Scientist: The starting design is an antibody Fv against a DUF5615 domain-containing protein from Nostocales.

The target is: MALQFYSNENFPIAMVNLLRSEGHDVLTSYEAGQANQGIPDDVVLQYATATGRILITENRQDFIDLHRTAPNHAGMIIFKHDRDYAGKVKAIIDFLDEDSRTLENRLLRVMKQNIKAVGQIFFVQEYGKS

The starting design is: VH: QVQLVQSGAEVKKPGASVKVSCKAFGYNFTSHLMHWVRQAPGQGLEWVGWINPNTGITRYAQKFQGRVTMTRDTSISTAYMELSRLRSDDTAVYYCARFDLSSYEPQFAYWGQGTMVTVSS VL: DIQMTQSPSSVSASVGDRVTIACQASQSVLIELNWYQQRPGKAPQLLIYKASNLGSGVPSRFSGSGSGTDFTLTINSLQPEDFATYYCQQLLVLPLTFGGGTKLEIK

Computed backbone of the complex, before any changes:
């Protein structure tokens, strides 16, 4: 099922294109007319929520803090800053295929780990769980 | 052609519930939010809430929280708004309105014709 | 919540006149502001979206301007069909909120 995302300023366009190629609807801050205006991160999250869109970002610290103080949102996915765009997108797509629940009020983190004998892989961790 | 067609007028007594329907035509029903807005006679517009027809997720204005329930039936492209424990100040025309999720489409370009709900003792 | 204040609450004007209607937000709404026209007994009709863009089929005599907290709807050369009530609405954050309306009456 297609999901609706909102990407903040500076989110990689290559990742937007990959998510769209998987059948998802992505609205970028540039397409919404909100780029290059110094918009505070809390307003970014409020706009995503008002439009019913899951926020996607590479900005870890500010949005984890916002989730703690304003947890009532349409969902957030925070990606590790990394040039392997296809790996990050594949990790979240695989997670969504296994977990069919709504992302409402949930924060997912796409993270990277080093596994001996395999190398670096991406995995998804839900904030506040186990 | 995009069209939103609402159910007919309702007359209710205080304490009752009302369920208003909004049937969508001419677009993919699950690809757009459906909002509900009301207008008391001679008064302005008041946002009630929205439903995402794809997920069933809702958001309500605080004053309606606990009294309003928004649902949908995707098999017939219809959104519903139910308001319970009615009182006389709930007398209003209730509108559904489509919210475009696309960055290039005007938001709220399409409204239903309105459903008058009259609450009288 | 963001409060939207319209002024004036009513205005009396003649066909051919230029009318401006103001809308002020209690905090910045960026450009996330719509204008609607509503004729008696009818649903609101979108005139302006994102502060300054004309809705589909809206005559060019209508224009919107502003950003942040201060917005204006302008109607140049009023026509008989323009006598209606006008509302602004912010769309930046929930709850979505409307101005109180401006009734435009024929003089």
């Amino acid at each position: 099922m297609a999901l609706q995302f909102y990407s903040n300023e500076n989110f990689p366009i290559a990742m937007v294109n990959l998510l769209r190629s998987e059948g998802h609807d992505v609205l970028t801050s540039y397409e919404a007319g909100q780029a290059n205006q110094g918009i505070p991160d809390d307003v970014v999250l409020q706009y995503a929520t008002a439009t019913g869109r899951i926020l996607i970002t590479e900005n870890r610290q500010d949005f984890i803090d916002l989730h703690r103080t304003a947890p009532n949102h349409a969902g957030m996915i925070i990606f590790k800053h990394d040039r392997d765009y296809a790996g990050k997108v594949k990790a979240i797509i695989d997670f969504l295929d296994e977990d069919s629940r709504t992302l409402e009020n949930r924060l997912l983190r796409v993270m990277k780990q080093n596994i001996k004998a395999v190398g670096q892989i991406f995995f998804v961790q839900e904030y506040g769980k186990s | 052609q995009v069209q939103l067609v609402q159910s007919g007028a309702e007359v209710k007594k205080p304490g009752a519930s009302v369920k208003v329907s909004c049937k969508a035509f001419g677009y993919n029903f699950t690809s757009h939010l459906m909002h509900w807005v009301r207008q008391a006679p001679g008064q302005g517009l008041e946002w009630v809430g929205w439903i995402n027809p794809n997920t069933g997720i809702t958001r309500y204005a605080q004053k309606f929280q606990g009294r309003v329930t928004m649902t949908r039936d995707t098999s017939i492209s219809t959104a519903y708004m139910e308001l319970s424990r009615l009182r006389s100040d709930d007398t209003a025309v209730y509108y559904c309105a489509r919210f475009d999720l696309s960055s290039y489409e005007p938001q709220f370009a399409y409204w239903g014709q309105g459903t008058m709900v009259t609450v009288s003792s | 919540d963001i409060q939207m204040t319209q002024s004036p609450s009513s205005v009396s004007a003649s066909v051919g006149d230029r009318v401006t209607i103001a809308c002020q937000a209690s905090q910045s709404v960026l450009i996330e502001l719509n204008w609607y026209q509503q004729r008696p007994g009818k649903a609101p009709q979108l005139l302006i979206y994102k502060a300054s863009n004309l809705g589909s089929g809206v005559p060019s005599r209508f224009s919107g301007s502003g950003s942040g907290t201060d917005f204006t709807l302008t109607i140049n050369s009023l026509q008989p069909e323009d006598f209606a009530t006008y509302y602004c609405q912010q769309l930046l954050v929930l709850p979505l909120t409307f101005g109180g309306g401006t009734k435009l009456e024929i003089k």

How does it sit?

Colleague: All structures and binding effects here are computed, not measured. HC and LC mark the antibody's heavy and light chains, each numbered sequentially. The heavy chain covers target Ala50 to Arg53 and reaches the target's N-terminus, His73 and Glu104. The light chain lies along the target helix bearing Val43 and Tyr47.

Scientist: Take aspartate in place of HC Trp50, with leucine in place of both HC Arg59 and HC Phe99. The tryptophan touches target Ala50 and Gly52, the arginine His73 and Glu104, and the phenylalanine Thr51. What is the predicted consequence?

Colleague: Decline, and a large one. No reliable pose emerges. Losing two aromatics and a salt bridge could be costly, but the effects cannot be separated.

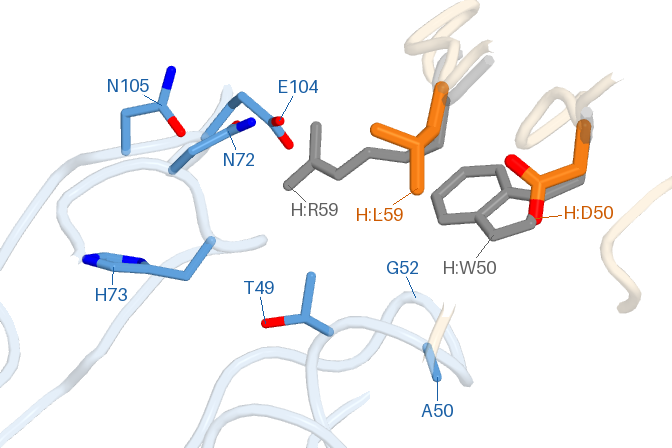
Leucine at HC 59 and aspartate at HC 50 are overlaid near target Ala50 and Glu104, with old side chains gray, new ones orange and target residues blue. These views use one predicted model apiece and draw its polar contacts as dashes; the text follows the consensus of the predictions, so the two can differ.

Scientist: Next come aspartate in place of HC Ser103, phenylalanine in place of LC Leu91 and arginine in place of LC Leu92. The serine meets target Glu31, the first leucine grazes Tyr47, and the second rests against Val43 and Tyr47. How does the bound state respond?

Colleague: It is predicted to be greatly destabilised, with no dependable pose. Acid beside acid, or charge against a hydrophobic patch, might contribute.

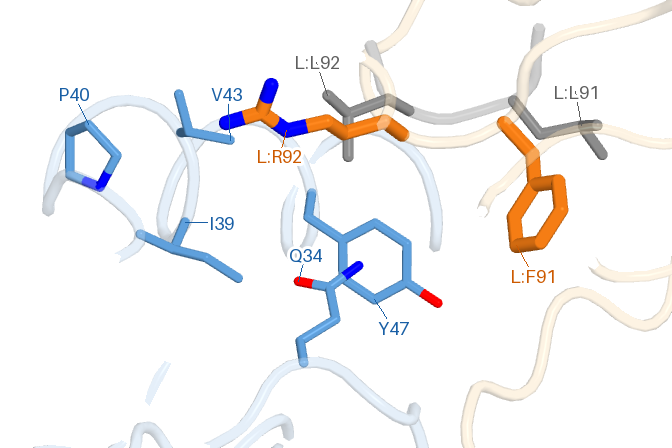
Arginine at LC 92 and phenylalanine at LC 91 are overlaid near target Val43 and Tyr47.

Scientist: What happens with only histidine in place of LC Leu92, against target Val43 and Tyr47?

Colleague: Predicted binding drops sharply, and the placement is uncertain. That patch probably prefers a nonpolar partner.

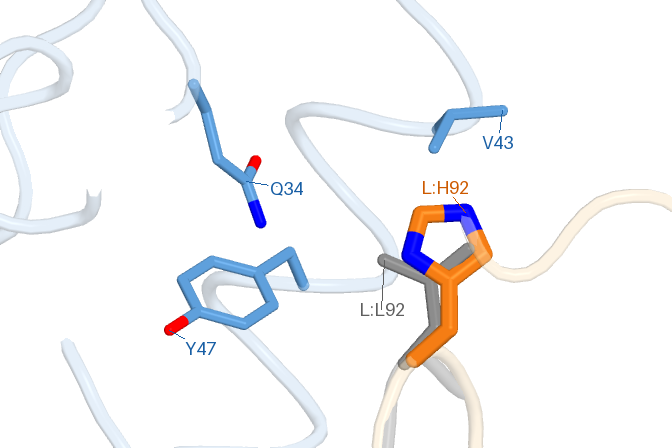
Histidine at LC 92 is overlaid near target Val43 and Tyr47.

Scientist: HC Asn54 hydrogen-bonds to the backbone of target Ala2. Is the effect of arginine in its place positive, negative or null?

Colleague: Strongly negative for predicted affinity. The new contacts are unclear, but arginine may be too long to make that close bond.

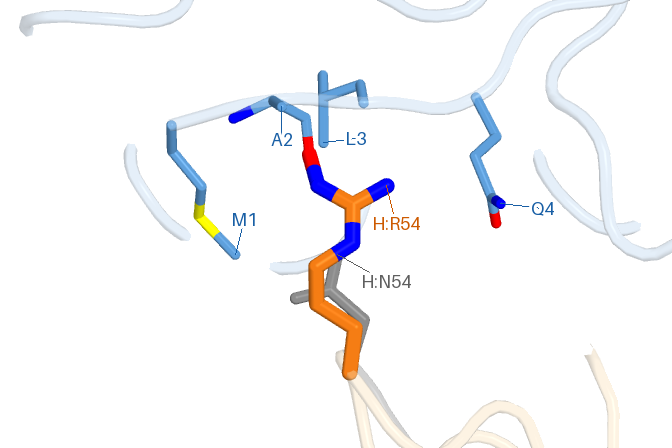
Arginine at HC 54 is shown near target Met1 and Ala2.

Scientist: Consider histidine in place of HC Arg59, valine in place of LC Leu91 and aspartate in place of LC Leu94. The arginine pairs with target Glu104, while the leucines respectively brush Tyr47 and cover Ala50. Would this variant be preferred?

Colleague: No, the baseline, still the starting design, is predicted to bind far better. The variant has no trustworthy pose, though burying a charge against target Ala50 is one possible cost.

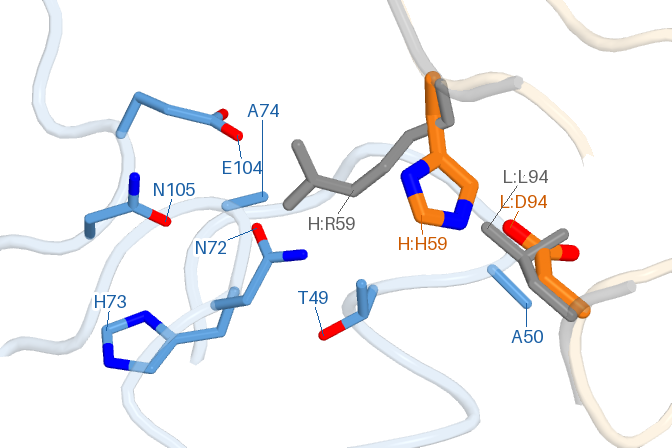
Histidine at HC 59 and aspartate at LC 94 are overlaid near target Ala50 and Glu104.

Scientist: With tyrosine in place of HC Phe99, which rests on target Thr51, does the antibody attach better?

Colleague: Yes, it is predicted to, and this becomes the baseline. The ring still lies on target Thr51. The added hydroxyl has no evident partner, so the contacts leave the gain unexplained.

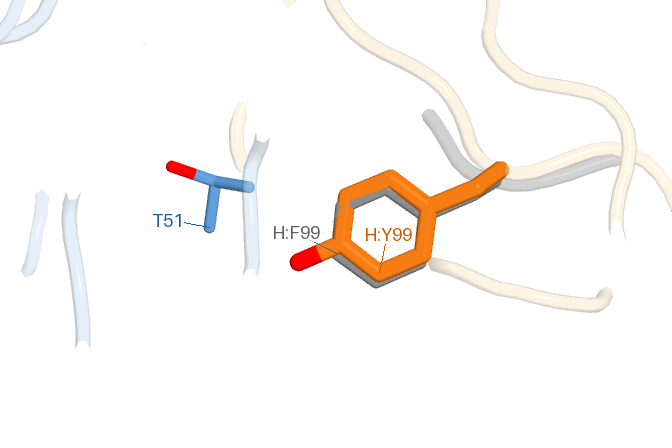
Tyrosine at HC 99 is shown with target Thr51.

Scientist: In this baseline, HC Leu101 also leans on target Thr51. What verdict describes aspartate in its place?

Colleague: Improvement, by prediction, and the change is kept. Aspartate touches target Leu27 and forms a salt bridge with Arg53, a charge pairing that plausibly helps. HC Thr55 also reaches target Met1, and HC Ser103 gains a backbone bond with target Glu31, while HC Arg59 loses its bond to the backbone of target Asn72.

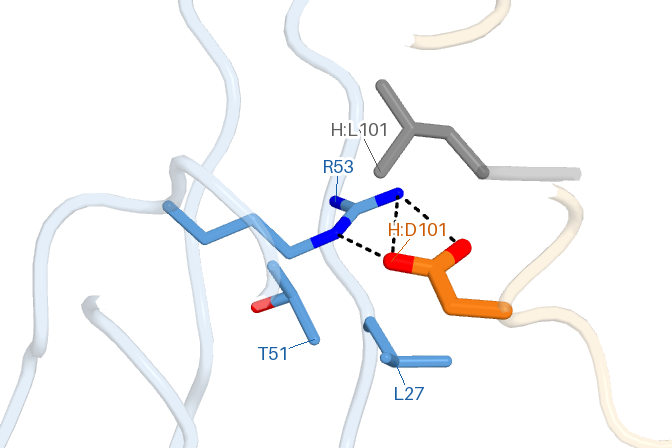
Aspartate at HC 101 is shown with target Leu27, Thr51 and Arg53.

Scientist: Now take valine in place of HC Ile57, methionine in place of HC Asp101 and valine in place of LC Leu30. The isoleucine contacts target Glu104, the aspartate Leu27 and Arg53, and the leucine Ile39. What is the impact on the bound state?

Colleague: The modelled complex is stabilised, and all three changes join the baseline. HC Val57 adds target Thr102 to its contacts, and LC Val30 adds target Gln37. HC Met101 gives up the salt bridge but lies against target Gln4 and Arg53, bonding to the latter through its own backbone. Elsewhere, LC Glu32 gains a bond to target Tyr47, and HC Ser103 loses its bonds to target Glu31. Better packing may outweigh the losses, but no single change can take the credit.

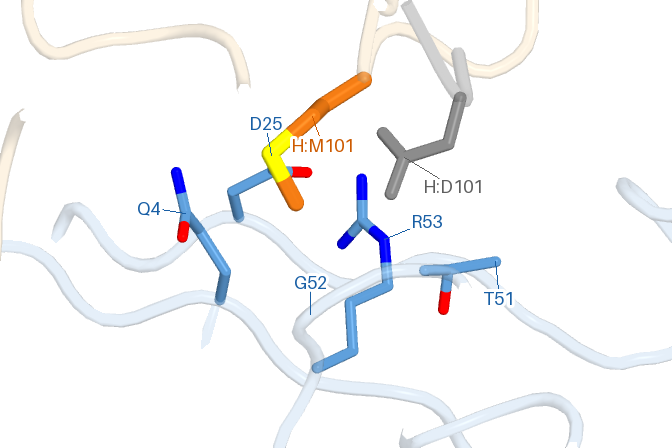
Methionine at HC 101 is shown with target Gln4 and Arg53.

Scientist: What happens with tyrosine in place of HC Val57, arginine in place of HC Tyr99 and histidine in place of HC Tyr104? The first site meets target Thr102 and Glu104, the second Thr51, and the third only skims Glu31.

Colleague: Binding is expected to go down. HC Tyr57 bonds to target Asn105, and HC His104 has no lasting contact. HC Arg99 bonds to the backbone of target Ala50, while HC Trp50 stops doing so. The new bonds may not repay the lost packing.

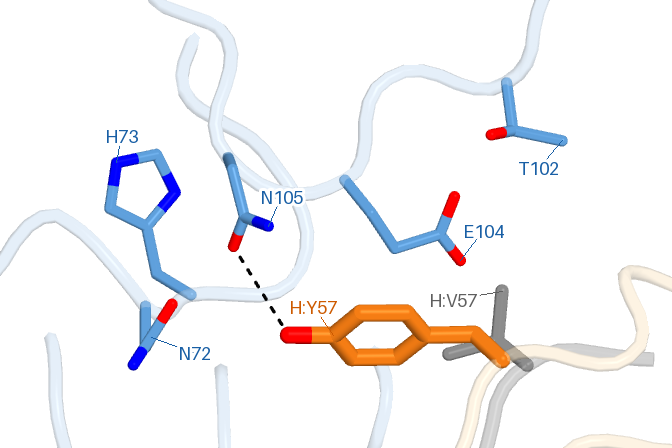
Tyrosine at HC 57 is shown with target Thr102, Glu104 and Asn105.

Scientist: LC Lys50 hydrogen-bonds to target Tyr47 and the Ala32 backbone. Which way does valine in its place move affinity?

Colleague: The computed effect is strongly negative. Valine makes no persistent contact, presumably because its short side chain can neither reach nor donate those bonds.

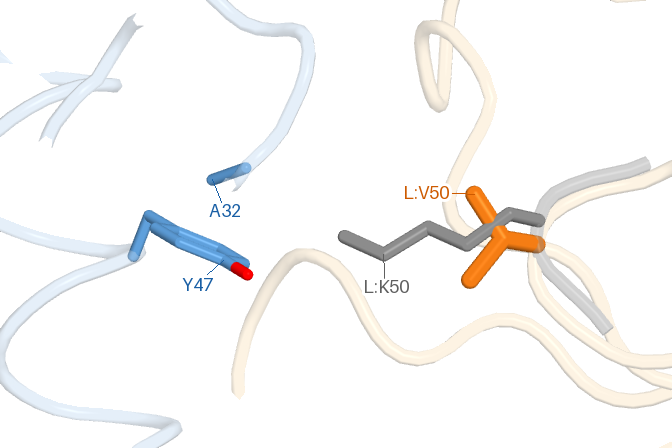
Valine at LC 50 is shown with target Ala32 and Tyr47.

Scientist: Consider arginine in place of HC Leu33, asparagine in place of HC Tyr104 and isoleucine in place of LC Glu32. The leucine covers target Thr51, the tyrosine grazes Glu31, and the glutamate bonds to Gln34 and Tyr47. Is this variant preferred?

Colleague: No, the predictions favor the baseline by far, and the variant finds no convincing pose. Buried charge and lost hydrogen bonds are both possible causes.

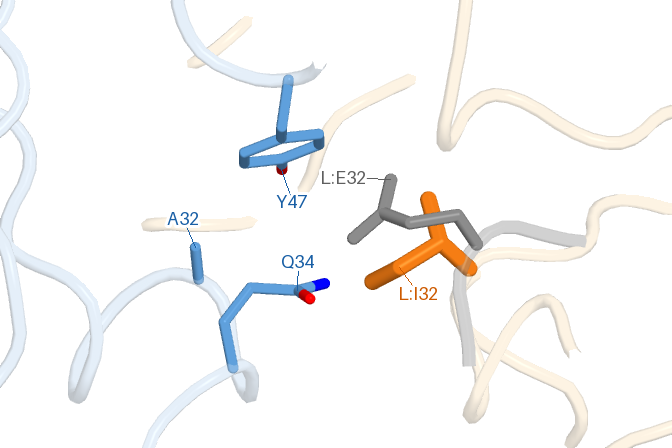
Isoleucine at LC 32 is overlaid near target Gln34 and Tyr47.

Scientist: HC Arg59 bonds to target Asn72 and His73 and pairs with Glu104. Does threonine in its place improve attachment?

Colleague: No, predicted attachment is weaker. Threonine keeps no regular contact, and HC Trp50 loses its bond to target Ala50. Those losses need not be the cause, since threonine's branched shape may itself fit poorly.

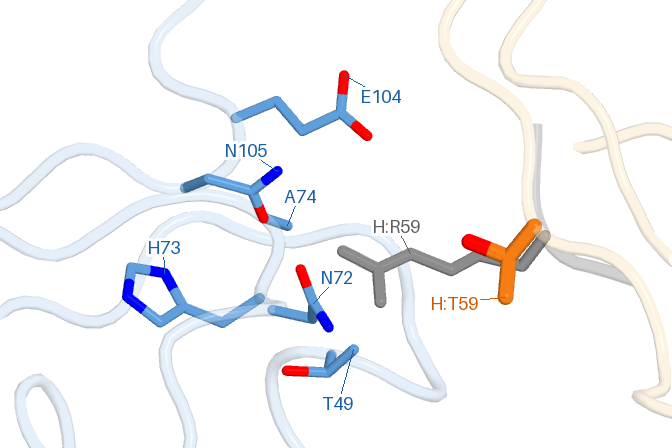
Threonine at HC 59 is shown with target Asn72, His73 and Glu104.

Scientist: What follows from phenylalanine in place of HC Leu33, which sits on target Thr51?

Colleague: Decline, predicted to be steep. The ring meets target Gly52 instead, and HC Trp50, Asn52 and Asn54 all lose hydrogen bonds to the target. Its bulk probably displaces the neighbouring loop.

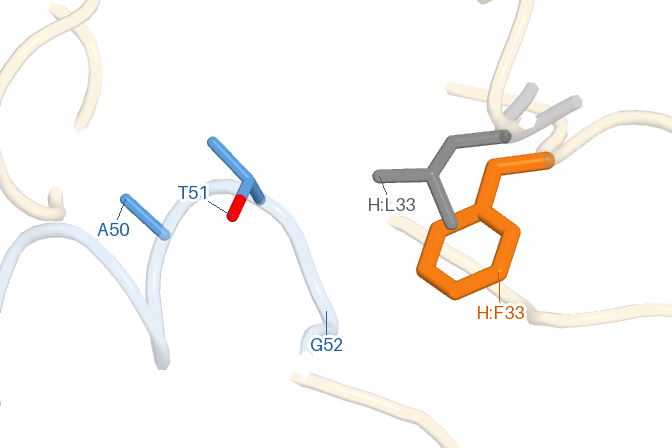
Phenylalanine at HC 33 is shown with target Ala50, Thr51 and Gly52.

Scientist: How does isoleucine in place of HC Met101, which lies against target Gln4 and Arg53, affect the bound state?

Colleague: It is destabilised in the prediction. Isoleucine only brushes target Thr51 and Arg53, and the backbone bond to Arg53 disappears. Branching near the backbone may hinder a close approach.

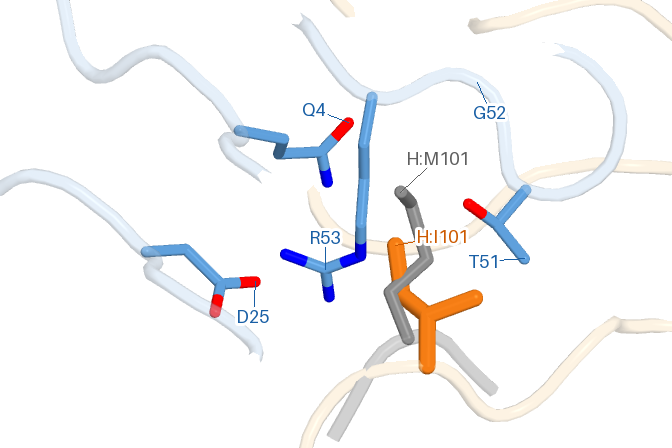
Isoleucine at HC 101 is shown with target Gln4, Thr51 and Arg53.

Scientist: What happens with glutamine in place of HC Met101, leucine in place of LC Val30 and threonine in place of LC Asn53? The methionine meets target Gln4 and Arg53, the valine Gln37 and Ile39, and the asparagine nothing consistently.

Colleague: Predicted binding falls. HC Gln101 rests on target Thr51, LC Leu30 keeps only target Ile39, and LC Thr53 stays unengaged. LC Lys50 also loses its bond to target Tyr47. Several losses may add up.

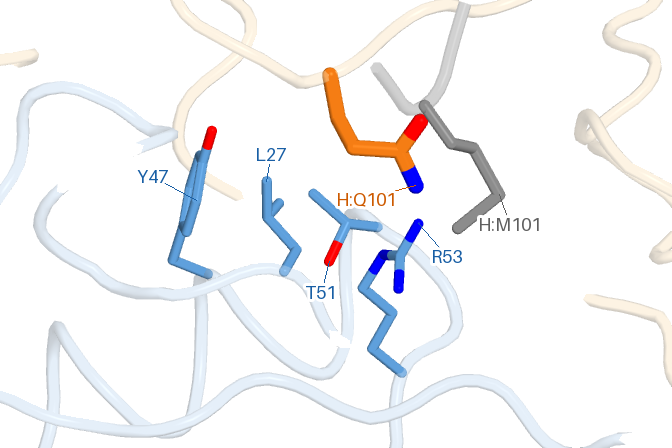
Glutamine at HC 101 is shown with target Thr51 and Arg53.

Scientist: Is alanine in place of HC Arg59, the partner of target Asn72, His73 and Glu104, positive, negative or null?

Colleague: About null for predicted affinity, so the baseline stays. Like threonine, alanine loses those contacts and the HC Trp50 bond, although here HC Leu33 gains contact with target Gly52. The arginine seems less important than it looks, and the contacts do not clearly explain why the two replacements differ.

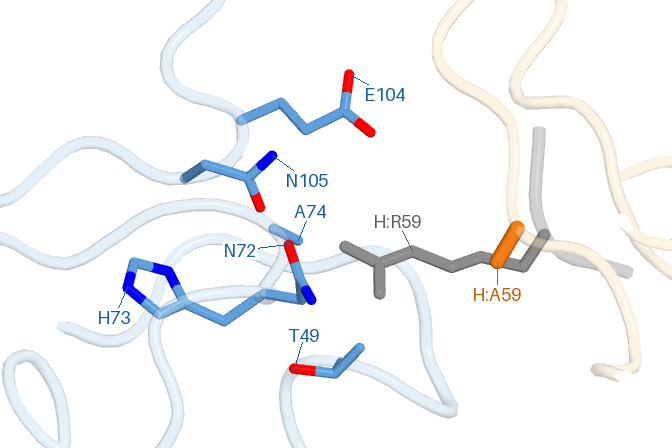
Alanine at HC 59 is shown with target Asn72, His73 and Glu104.

Scientist: Would tryptophan in place of LC Glu32, which bonds to target Gln34 and Tyr47, be preferred?

Colleague: No, the baseline is expected to bind better. Tryptophan touches both residues without those hydrogen bonds, and HC Arg59 loses some contact with target Asn72 and His73. Polar pairing seems to matter more here than size.

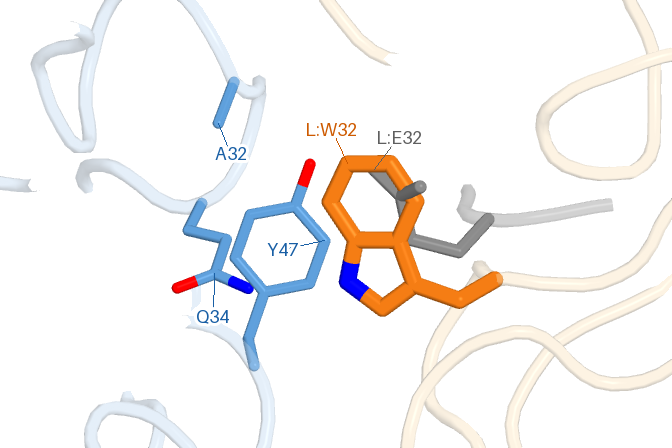
Tryptophan at LC 32 is shown with target Gln34 and Tyr47.

Scientist: Which design ranks best overall?

Colleague: The one carrying HC Val57, HC Tyr99, HC Met101 and LC Val30. It has a confidently modelled interface and is predicted to bind far better than the start.

Its sequence is: VH: QVQLVQSGAEVKKPGASVKVSCKAFGYNFTSHLMHWVRQAPGQGLEWVGWINPNTGVTRYAQKFQGRVTMTRDTSISTAYMELSRLRSDDTAVYYCARYDMSSYEPQFAYWGQGTMVTVSS VL: DIQMTQSPSSVSASVGDRVTIACQASQSVVIELNWYQQRPGKAPQLLIYKASNLGSGVPSRFSGSGSGTDFTLTINSLQPEDFATYYCQQLLVLPLTFGGGTKLEIK

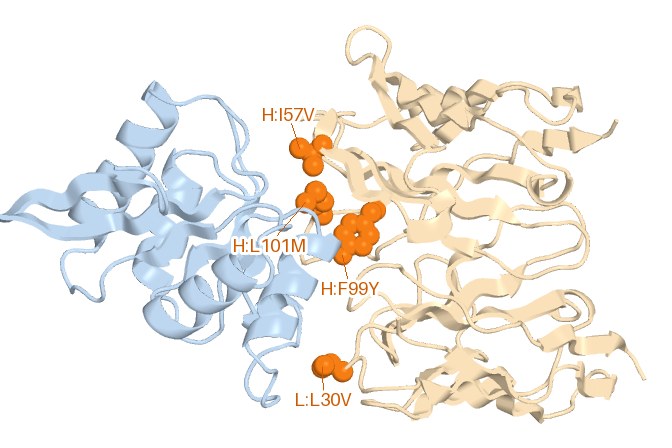
The whole final complex shows the target in pale blue and the antibody in pale orange, with changed side chains as orange spheres.

Scientist: What does this target want from a binder?

Colleague: Around target Thr51 and Arg53, the predictions favor leucine at HC 33, tyrosine at HC 99 and flexible methionine at HC 101, where aspartate also outranks leucine. Around target Tyr47, they favor nonpolar LC Leu92 alongside hydrogen bonds from LC Glu32 and Lys50. The target's N-terminus appears to suit short, polar HC Asn54. The valines at HC 57 and LC 30 are supported only in combination, and HC 59 tolerates alanine better than threonine. The predictions argue against extra bulk at HC 33 or 54, isoleucine at HC 101, polar side chains at LC 92, and trading the light chain's hydrogen bonds for hydrophobic surface.